Designing a minibinder against a DUF2777 domain-containing protein

A phenylalanine, set on a strand among valine, alanine and isoleucine side chains, marks this site on a DUF2777 domain-containing protein from Bacillaceae. Our binder is a helical minibinder of 68 residues. Every structure and outcome here is a model prediction, and none comes from experiment.

Target sequence: MNRQQRSKLIEFQIRAYIEGTIEYINDQWVFFEDESEEASLLEEYLHQELEVLRQSRWRKGVLFEDGKMATADEILLLKSSDTLRIRKNLIYSLERLLEEISDDAFYQFITHLNSLQFSVYDCIYCYNHLTFLKGEDRKEGVNFIIFDNQEDICSIQHHFCYYEKKNDRFEFTLNNGKRTIIEKLSS

Starting binder: NELEALLREYESLNGIIEEKIIALAEEIKESGVYDEEKLNQLSKLLPFYEFMEDAIANVRERIAEEEQ

Predicted starting complex, target first:
């Protein structure tokens, strides 16, 4: 169903960005992540989308060499002490799993996950059994997904039964022992 | 003028992304082995190529508007 609606849910997930500042040091651009002692070379993000904070607005563009950033309507030059944010990637297996489930299951999974204060970008482990069942008419099994939002851990068992209809059951278990169950039958 | 120079620069920069896409496609083809990492890299570049194509279209529209 509506892929634009799915994209918006993913786009507005919390903790979707790595934010930090850049400095030009020893003929190299260096990116210093906020609240981290880690630093990386900005060139690791060449030809990828990032955002720079300018005039209290995030400007989206693609990074090129020599501190060039091509936005939708101009080419900017990055400056020392510019604030940047870089979009995180979803774990590949989670991304594939989300593509396999129905729109209703996707919506219910994401909204329930968010209600527990977790983002899809908090995923630290995803076992996607569906990848081993490609091409089969009837698919059933269990997926395992683990989220860590740095305060709590949520483990999820995803029971799927894809015969004539898609049936998805998500069992959320928090590290305090609380369990909730979401079950979706797509017609 | 400045918009035409901007257009040429956008086209040059997007050419870099295009060459990277072509190079990855050729590596996948020549290896004869399924390389999921290279295929994933290729799929991640396509949205950025599209972003640049949209930016190019926008600059061309701005040029057309100023020529009126």
């Amino acid at each position: 169903m509506n892929r634009q609606q799915r994209s918006k849910l993913i786009e507005f997930q919390i903790r979707a960005y790595i934010e930090g500042t850049i400095e030009y040091i020893n003929d190299q651009w260096v990116f210093f992540e906020d609240e981290s002692e880690e630093a990386s070379l900005l060139e690791e993000y060449l030809h990828q989308e990032l955002e720079v904070l300018r005039q209290s607005r995030w400007r989206k563009g693609v990074l090129f060499e020599d501190g060039k950033m091509a936005t939708a309507d101009e080419i900017l030059l990055l400056k020392s002490s510019d604030t940047l944010r870089i979009r995180k990637n979803l774990i590949y297996s989670l991304e594939r799993l989300l593509e396999e489930i129905s729109d209703d299951a996707f919506y219910q999974f994401i909204t329930h996950l968010n209600s527990l204060q977790f983002s899809v970008y908090d995923c630290i482990y995803c076992y996607n059994h569906l990848t081993f069942l490609k091409g089969e008419d009837r698919k059933e099994g269990v997926n395992f997904i683990i989220f860590d939002n740095q305060e709590d851990i949520c483990s999820i068992q995803h029971h799927f039964c894809y015969y004539e209809k898609k049936n998805d059951r998500f069992e959320f278990t928090l590290n305090n022992g609380k369990r909730t169950i979401i079950e979706k039958l797509s017609s | 003028n400045e918009l035409e120079a901007l257009l040429r620069e956008y086209e040059s920069l997007n050419g870099i992304i295009e060459e990277k896409i072509i190079a990855l496609a050729e590596e996948i083809k020549e290896s004869g082995v399924y390389d999921e990492e290279k295929l994933n890299q290729l799929s991640k570049l396509l949205p950025f190529y599209e972003f640049m194509e949209d930016a190019i279209a926008n600059v061309r529209e701005r040029i057309a508007e100023e020529e009126q």

The binder's first helix lies along the target's His47, Phe64 and Ile75, while its second runs past Tyr92, Val62 and Ala72. Each design mutates one binder residue in the baseline, meaning the best design so far.

With the starting binder as the baseline, alanine 55 to asparagine lowers predicted affinity. Ala55, on the second helix, rests against the target's Ala72. The variant has no reliable placement, so we can only infer that a larger, polar group fits this spot poorly.

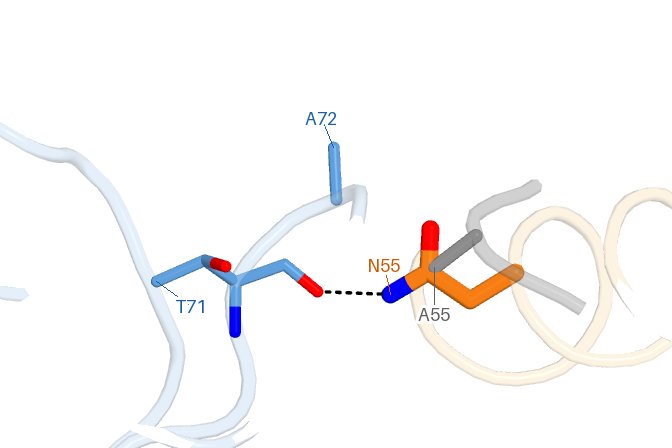
Alanine 55 to asparagine beside target Thr71 and Ala72, with the old side chain gray, the new one orange and target residues blue. Throughout, dashed lines are the polar contacts of just the one model drawn; the text follows the consensus of the predictions, so the two can differ.

Introduced into the same baseline, tyrosine 10 to phenylalanine produces a large loss in predicted binding. Tyr10, on the first helix, touches the target's Ala70, Glu74 and Ile75 and hydrogen bonds to the backbone of Thr71, Asp73 and Glu74. Phenylalanine lacks the hydroxyl, which may matter in this baseline, but the modelled complex is too uncertain to tell.

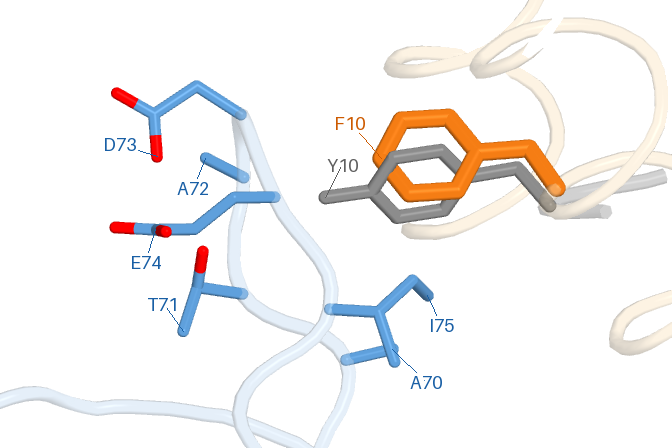
Tyrosine 10 to phenylalanine beside target residues Ala70 through Ile75.

Now take glutamate 9 to arginine, which is predicted to reduce binding sharply. Glu9, on the first helix, forms a salt bridge with the target's Lys68 and touches Ile75. No dependable arrangement emerges for the variant, though repulsion between arginine and lysine is a plausible cause.

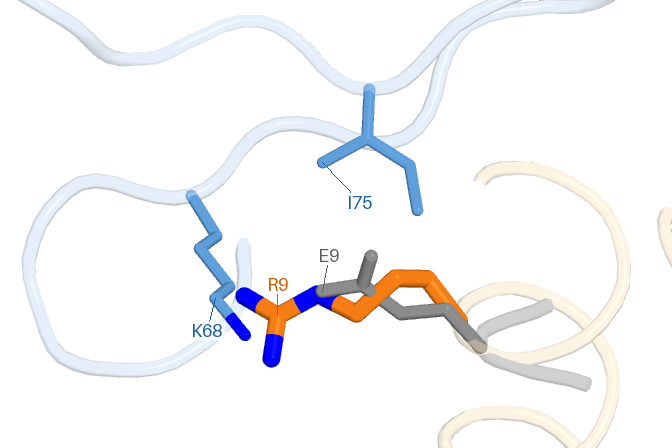
Glutamate 9 to arginine, laid onto the earlier design's pose, near target Lys68 and Ile75.

Judged against the baseline, serine 43 to arginine confers improved predicted binding. Neither side chain holds a steady target contact from this second-helix position, so the contacts leave the gain unexplained. Arg43 is carried forward.

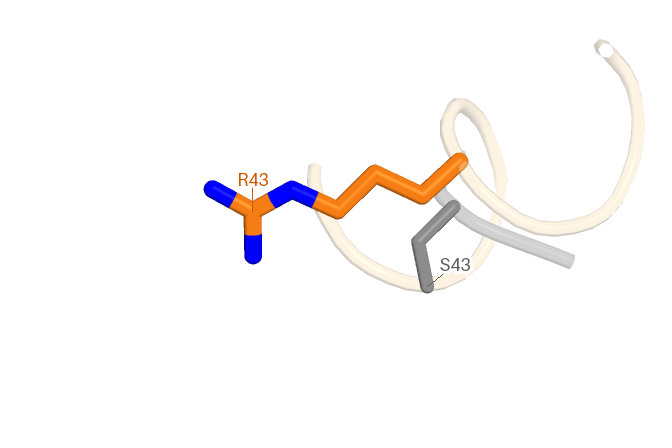
Serine 43 to arginine, with no target residue close enough to draw.

The phenylalanine 48 to serine variant, modelled with the target, is seemingly a much stronger binder. Phe48, on the second helix, leans on the target's Gln48 and Glu49. Serine instead hydrogen bonds to the backbone of His47 and Glu49 and touches Val62. The binder's Lys44 now reaches Gln48 and its Phe51 reaches Lys60, although its Leu13 leaves Ile75. A small polar side chain probably lets the helix settle closer to the strand. Ser48 joins Arg43 in the baseline.

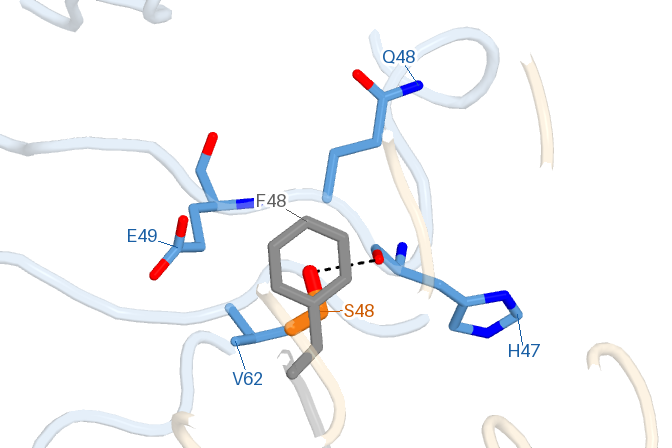
Phenylalanine 48 to serine beside target His47, Gln48, Glu49 and Val62.

Against this new baseline, serine 48 to tyrosine lowers predicted affinity. The ring lies against the target's Gln48 and Glu49, as phenylalanine did, and the backbone hydrogen bonds vanish. The shifts at binder Lys44, Phe51 and Leu13 reverse, and binder Arg43 comes near the like-charged target Arg96. A hydroxyl apparently cannot replace serine's when it sits on a bulky ring.

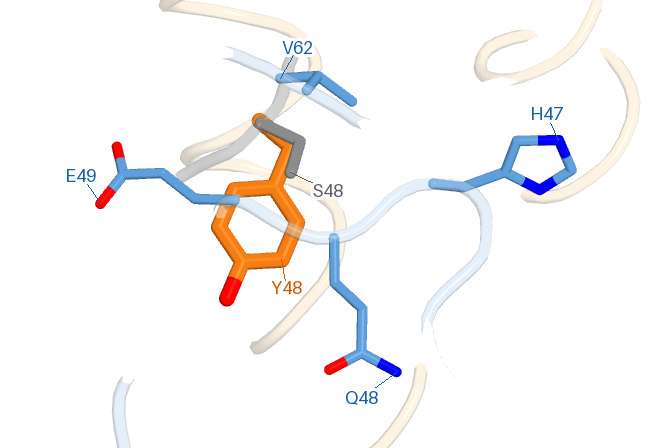
Serine 48 to tyrosine beside target His47, Gln48, Glu49 and Val62.

Introduced into the baseline, leucine 13 to tyrosine produces no net change in predicted binding. This first-helix position keeps the target's Phe64 and adds Ile75, while the binder's Glu9 loses its salt bridge to Lys68. The effects may cancel, or both may be small. We keep leucine.

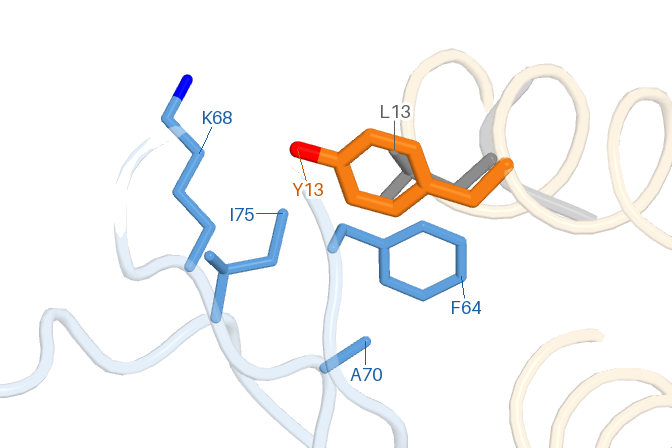
Leucine 13 to tyrosine among target Phe64, Lys68, Ala70 and Ile75.

Consider tyrosine 10 to lysine, which is predicted to do little to binding. Like tyrosine, lysine touches the target's Glu74 and Ile75, and its backbone hydrogen bonds go to Thr71 and Ala72 rather than Thr71, Asp73 and Glu74. Its long carbon chain seems an adequate substitute for the ring. Tyr10 stays.

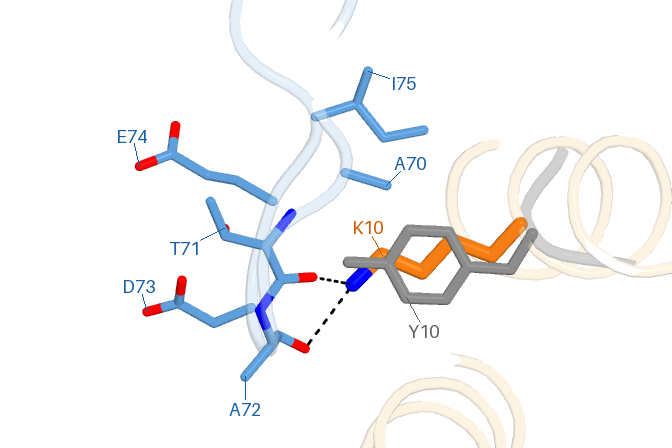
Tyrosine 10 to lysine beside target residues Ala70 through Ile75.

Judged against the baseline, alanine 55 to tyrosine confers diminished predicted binding. Tyrosine keeps the target's Ala72 and adds Thr71, but the binder's Phe51 exchanges Lys60 and Gly61 for Glu49, and its Lys20 loses a hydrogen bond to His47. Together with the asparagine result, this suggests that extra bulk here disturbs the fit.

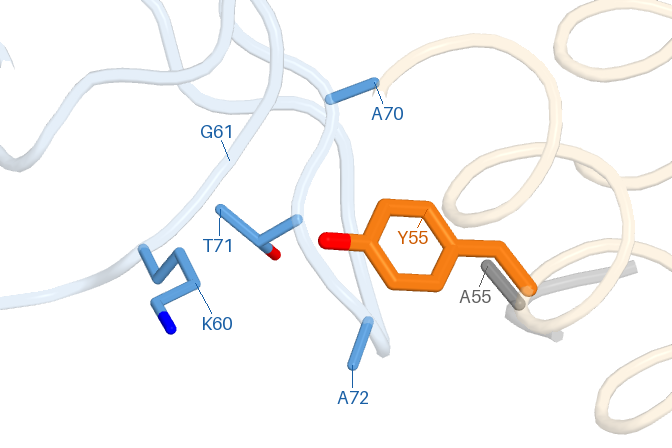
Alanine 55 to tyrosine near target Lys60, Gly61, Thr71 and Ala72.

The glutamate 30 to arginine variant is seemingly no different as a binder in the model. Neither residue at this first-helix position engages the target steadily, which probably explains why reversing the charge matters so little. Glu30 remains.

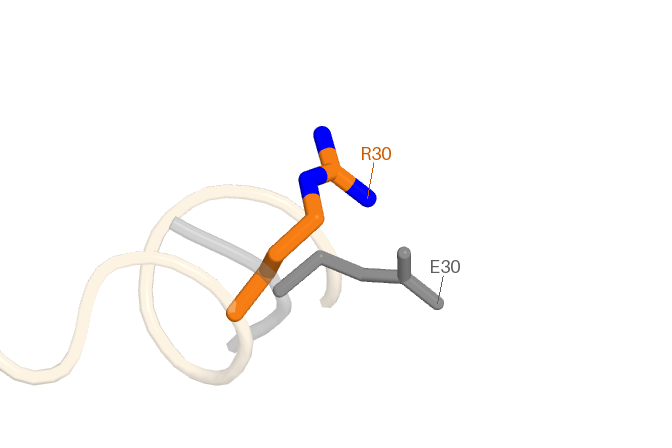
Glutamate 30 to arginine, with no target residue near enough to show.

Glutamate 9 to asparagine keeps predicted affinity at baseline. Asparagine still touches the target's Ile75 but gives up the salt bridge with Lys68, so that bridge appears dispensable here. Removing a charge may be milder than reversing it, though arginine was tried on an earlier baseline. We retain Glu9.

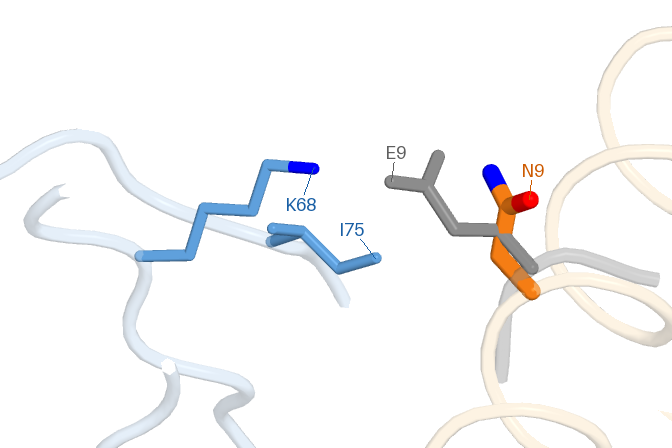
Glutamate 9 to asparagine near target Lys68 and Ile75.

Introduced into the baseline, phenylalanine 51 to lysine produces a large loss in predicted binding. From the second helix, Phe51 spreads across the target's Lys60, Gly61, Val62, Thr71 and Ala72. Lysine only grazes Glu49 and Val62. A flexible, charged chain presumably cannot cover this surface as a flat, nonpolar ring does.

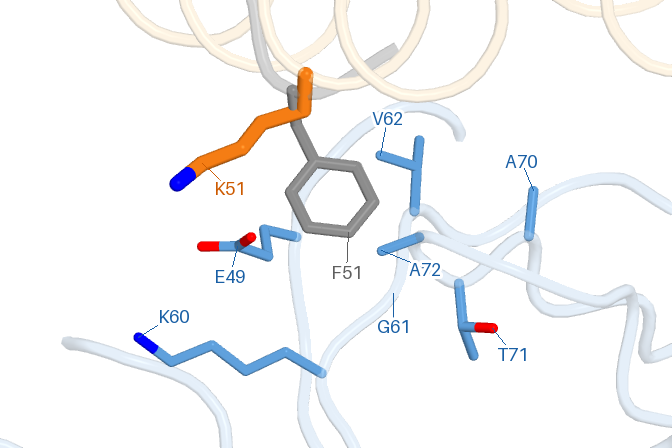
Phenylalanine 51 to lysine among target Glu49, Lys60, Gly61, Val62, Thr71 and Ala72.

Return to tyrosine 10 to phenylalanine, now alongside Arg43 and Ser48, where it is predicted to leave binding about the same. The ring touches the target's Ala70, Glu74 and Ile75 without any of tyrosine's hydrogen bonds. Since this mutation was so costly in the starting binder, we infer that a firmer fit elsewhere makes those bonds expendable. The baseline keeps Tyr10.

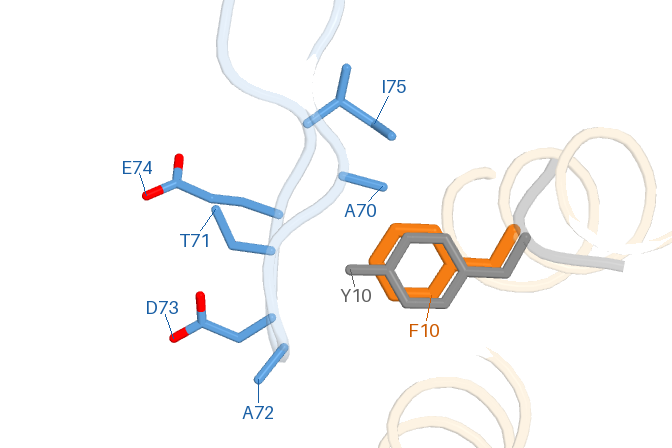
Tyrosine 10 to phenylalanine in the later baseline, beside target Ala70 through Ile75.

Judged against the baseline, proline 47 to serine confers no change in predicted binding. Proline, in the second helix, only brushes the target's Glu49, whereas serine hydrogen bonds to it. Meanwhile the binder's Lys20 loses its bond to the target's His47, perhaps offsetting the gain. Pro47 stays.

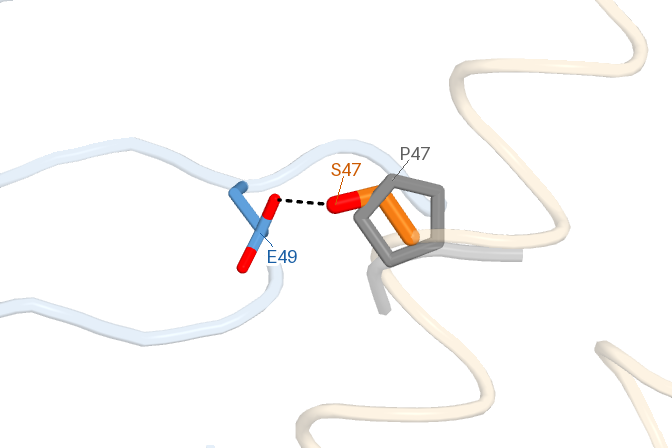
Proline 47 to serine beside target Glu49.

The modelled glutamate 36 to aspartate variant seemingly binds about as well as the baseline. Glu36, on the second helix, by now makes only glancing contact with the target's Tyr92, and the shorter aspartate makes no lasting contact. There is probably little to lose. We keep glutamate.

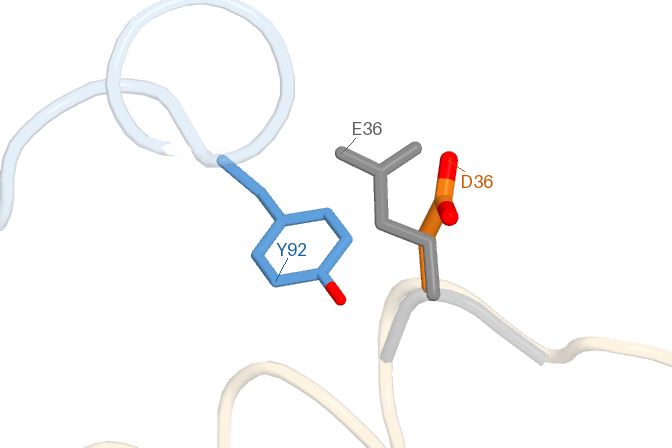
Glutamate 36 to aspartate near target Tyr92.

Arginine 62 to glutamate keeps predicted affinity at baseline. Arg62, late in the second helix, just skims the target's Asp73, and glutamate has no steady partner. Opposite charges in such loose contact seem to contribute little. Arg62 is retained.

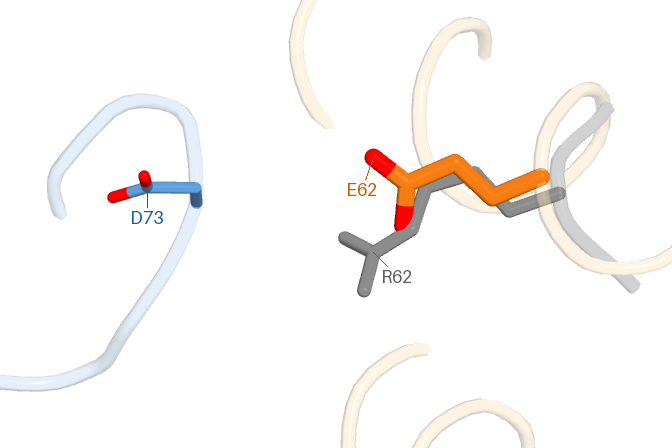
Arginine 62 to glutamate near target Asp73.

Introduced into the baseline, isoleucine 17 to tyrosine produces a large loss in predicted binding. Ile17, on the first helix, nestles against the target's His47 and Phe64. Tyrosine still touches His47 and hydrogen bonds to its backbone, but leaves Phe64. The new bond apparently cannot repay the lost hydrophobic fit.

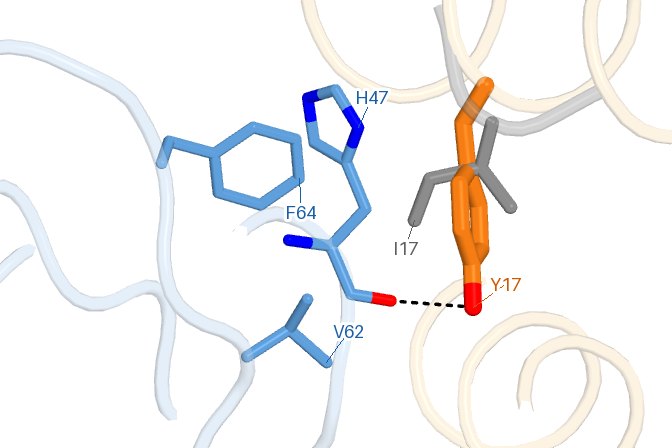
Isoleucine 17 to tyrosine beside target His47, Val62 and Phe64.

The best design overall carries serine 43 to arginine and phenylalanine 48 to serine, and is predicted to bind far better than the start. In its confidently modelled interface, Arg43 does reach the target, hydrogen bonding to the Leu90 backbone, touching Tyr92 and forming a salt bridge with Glu95. These contacts are not steady when the arginine is first introduced, so they may not explain its original gain.

Final binder: NELEALLREYESLNGIIEEKIIALAEEIKESGVYDEEKLNQLRKLLPSYEFMEDAIANVRERIAEEEQ

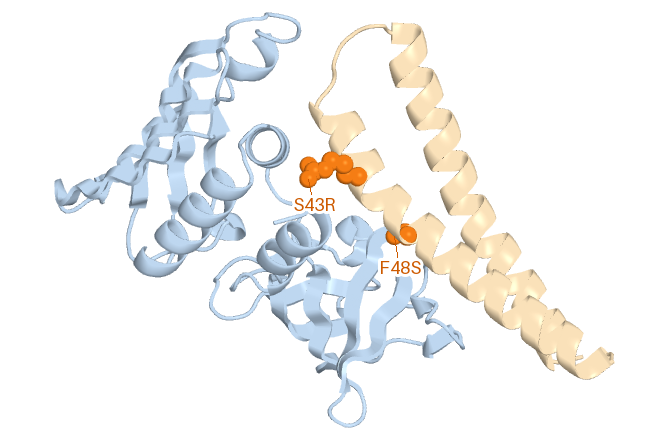
The final complex, with the target pale blue, the binder pale orange and the side chains that differ from the start as orange spheres.

The predictions favor a binder that covers the target's Val62, Phe64 and their neighbors with well-fitted nonpolar side chains: an aromatic ring at binder position 51 and a compact, branched residue at 17, flanked by Leu13 and the untested Met52. They favor a small hydrogen-bonding residue at 48, facing the backbone of target His47 and Glu49, along with alanine at 55 and arginine at 43. With Arg43 and Ser48 in place, position 10 accepts tyrosine, phenylalanine or lysine, and positions 13, 30, 36, 47 and 62 tolerate the substitutions tried. The predictions disfavor aromatic rings at 48, larger residues at 55, lysine at 51, tyrosine at 17 and, at least in the starting binder, arginine at 9 opposite the target's Lys68.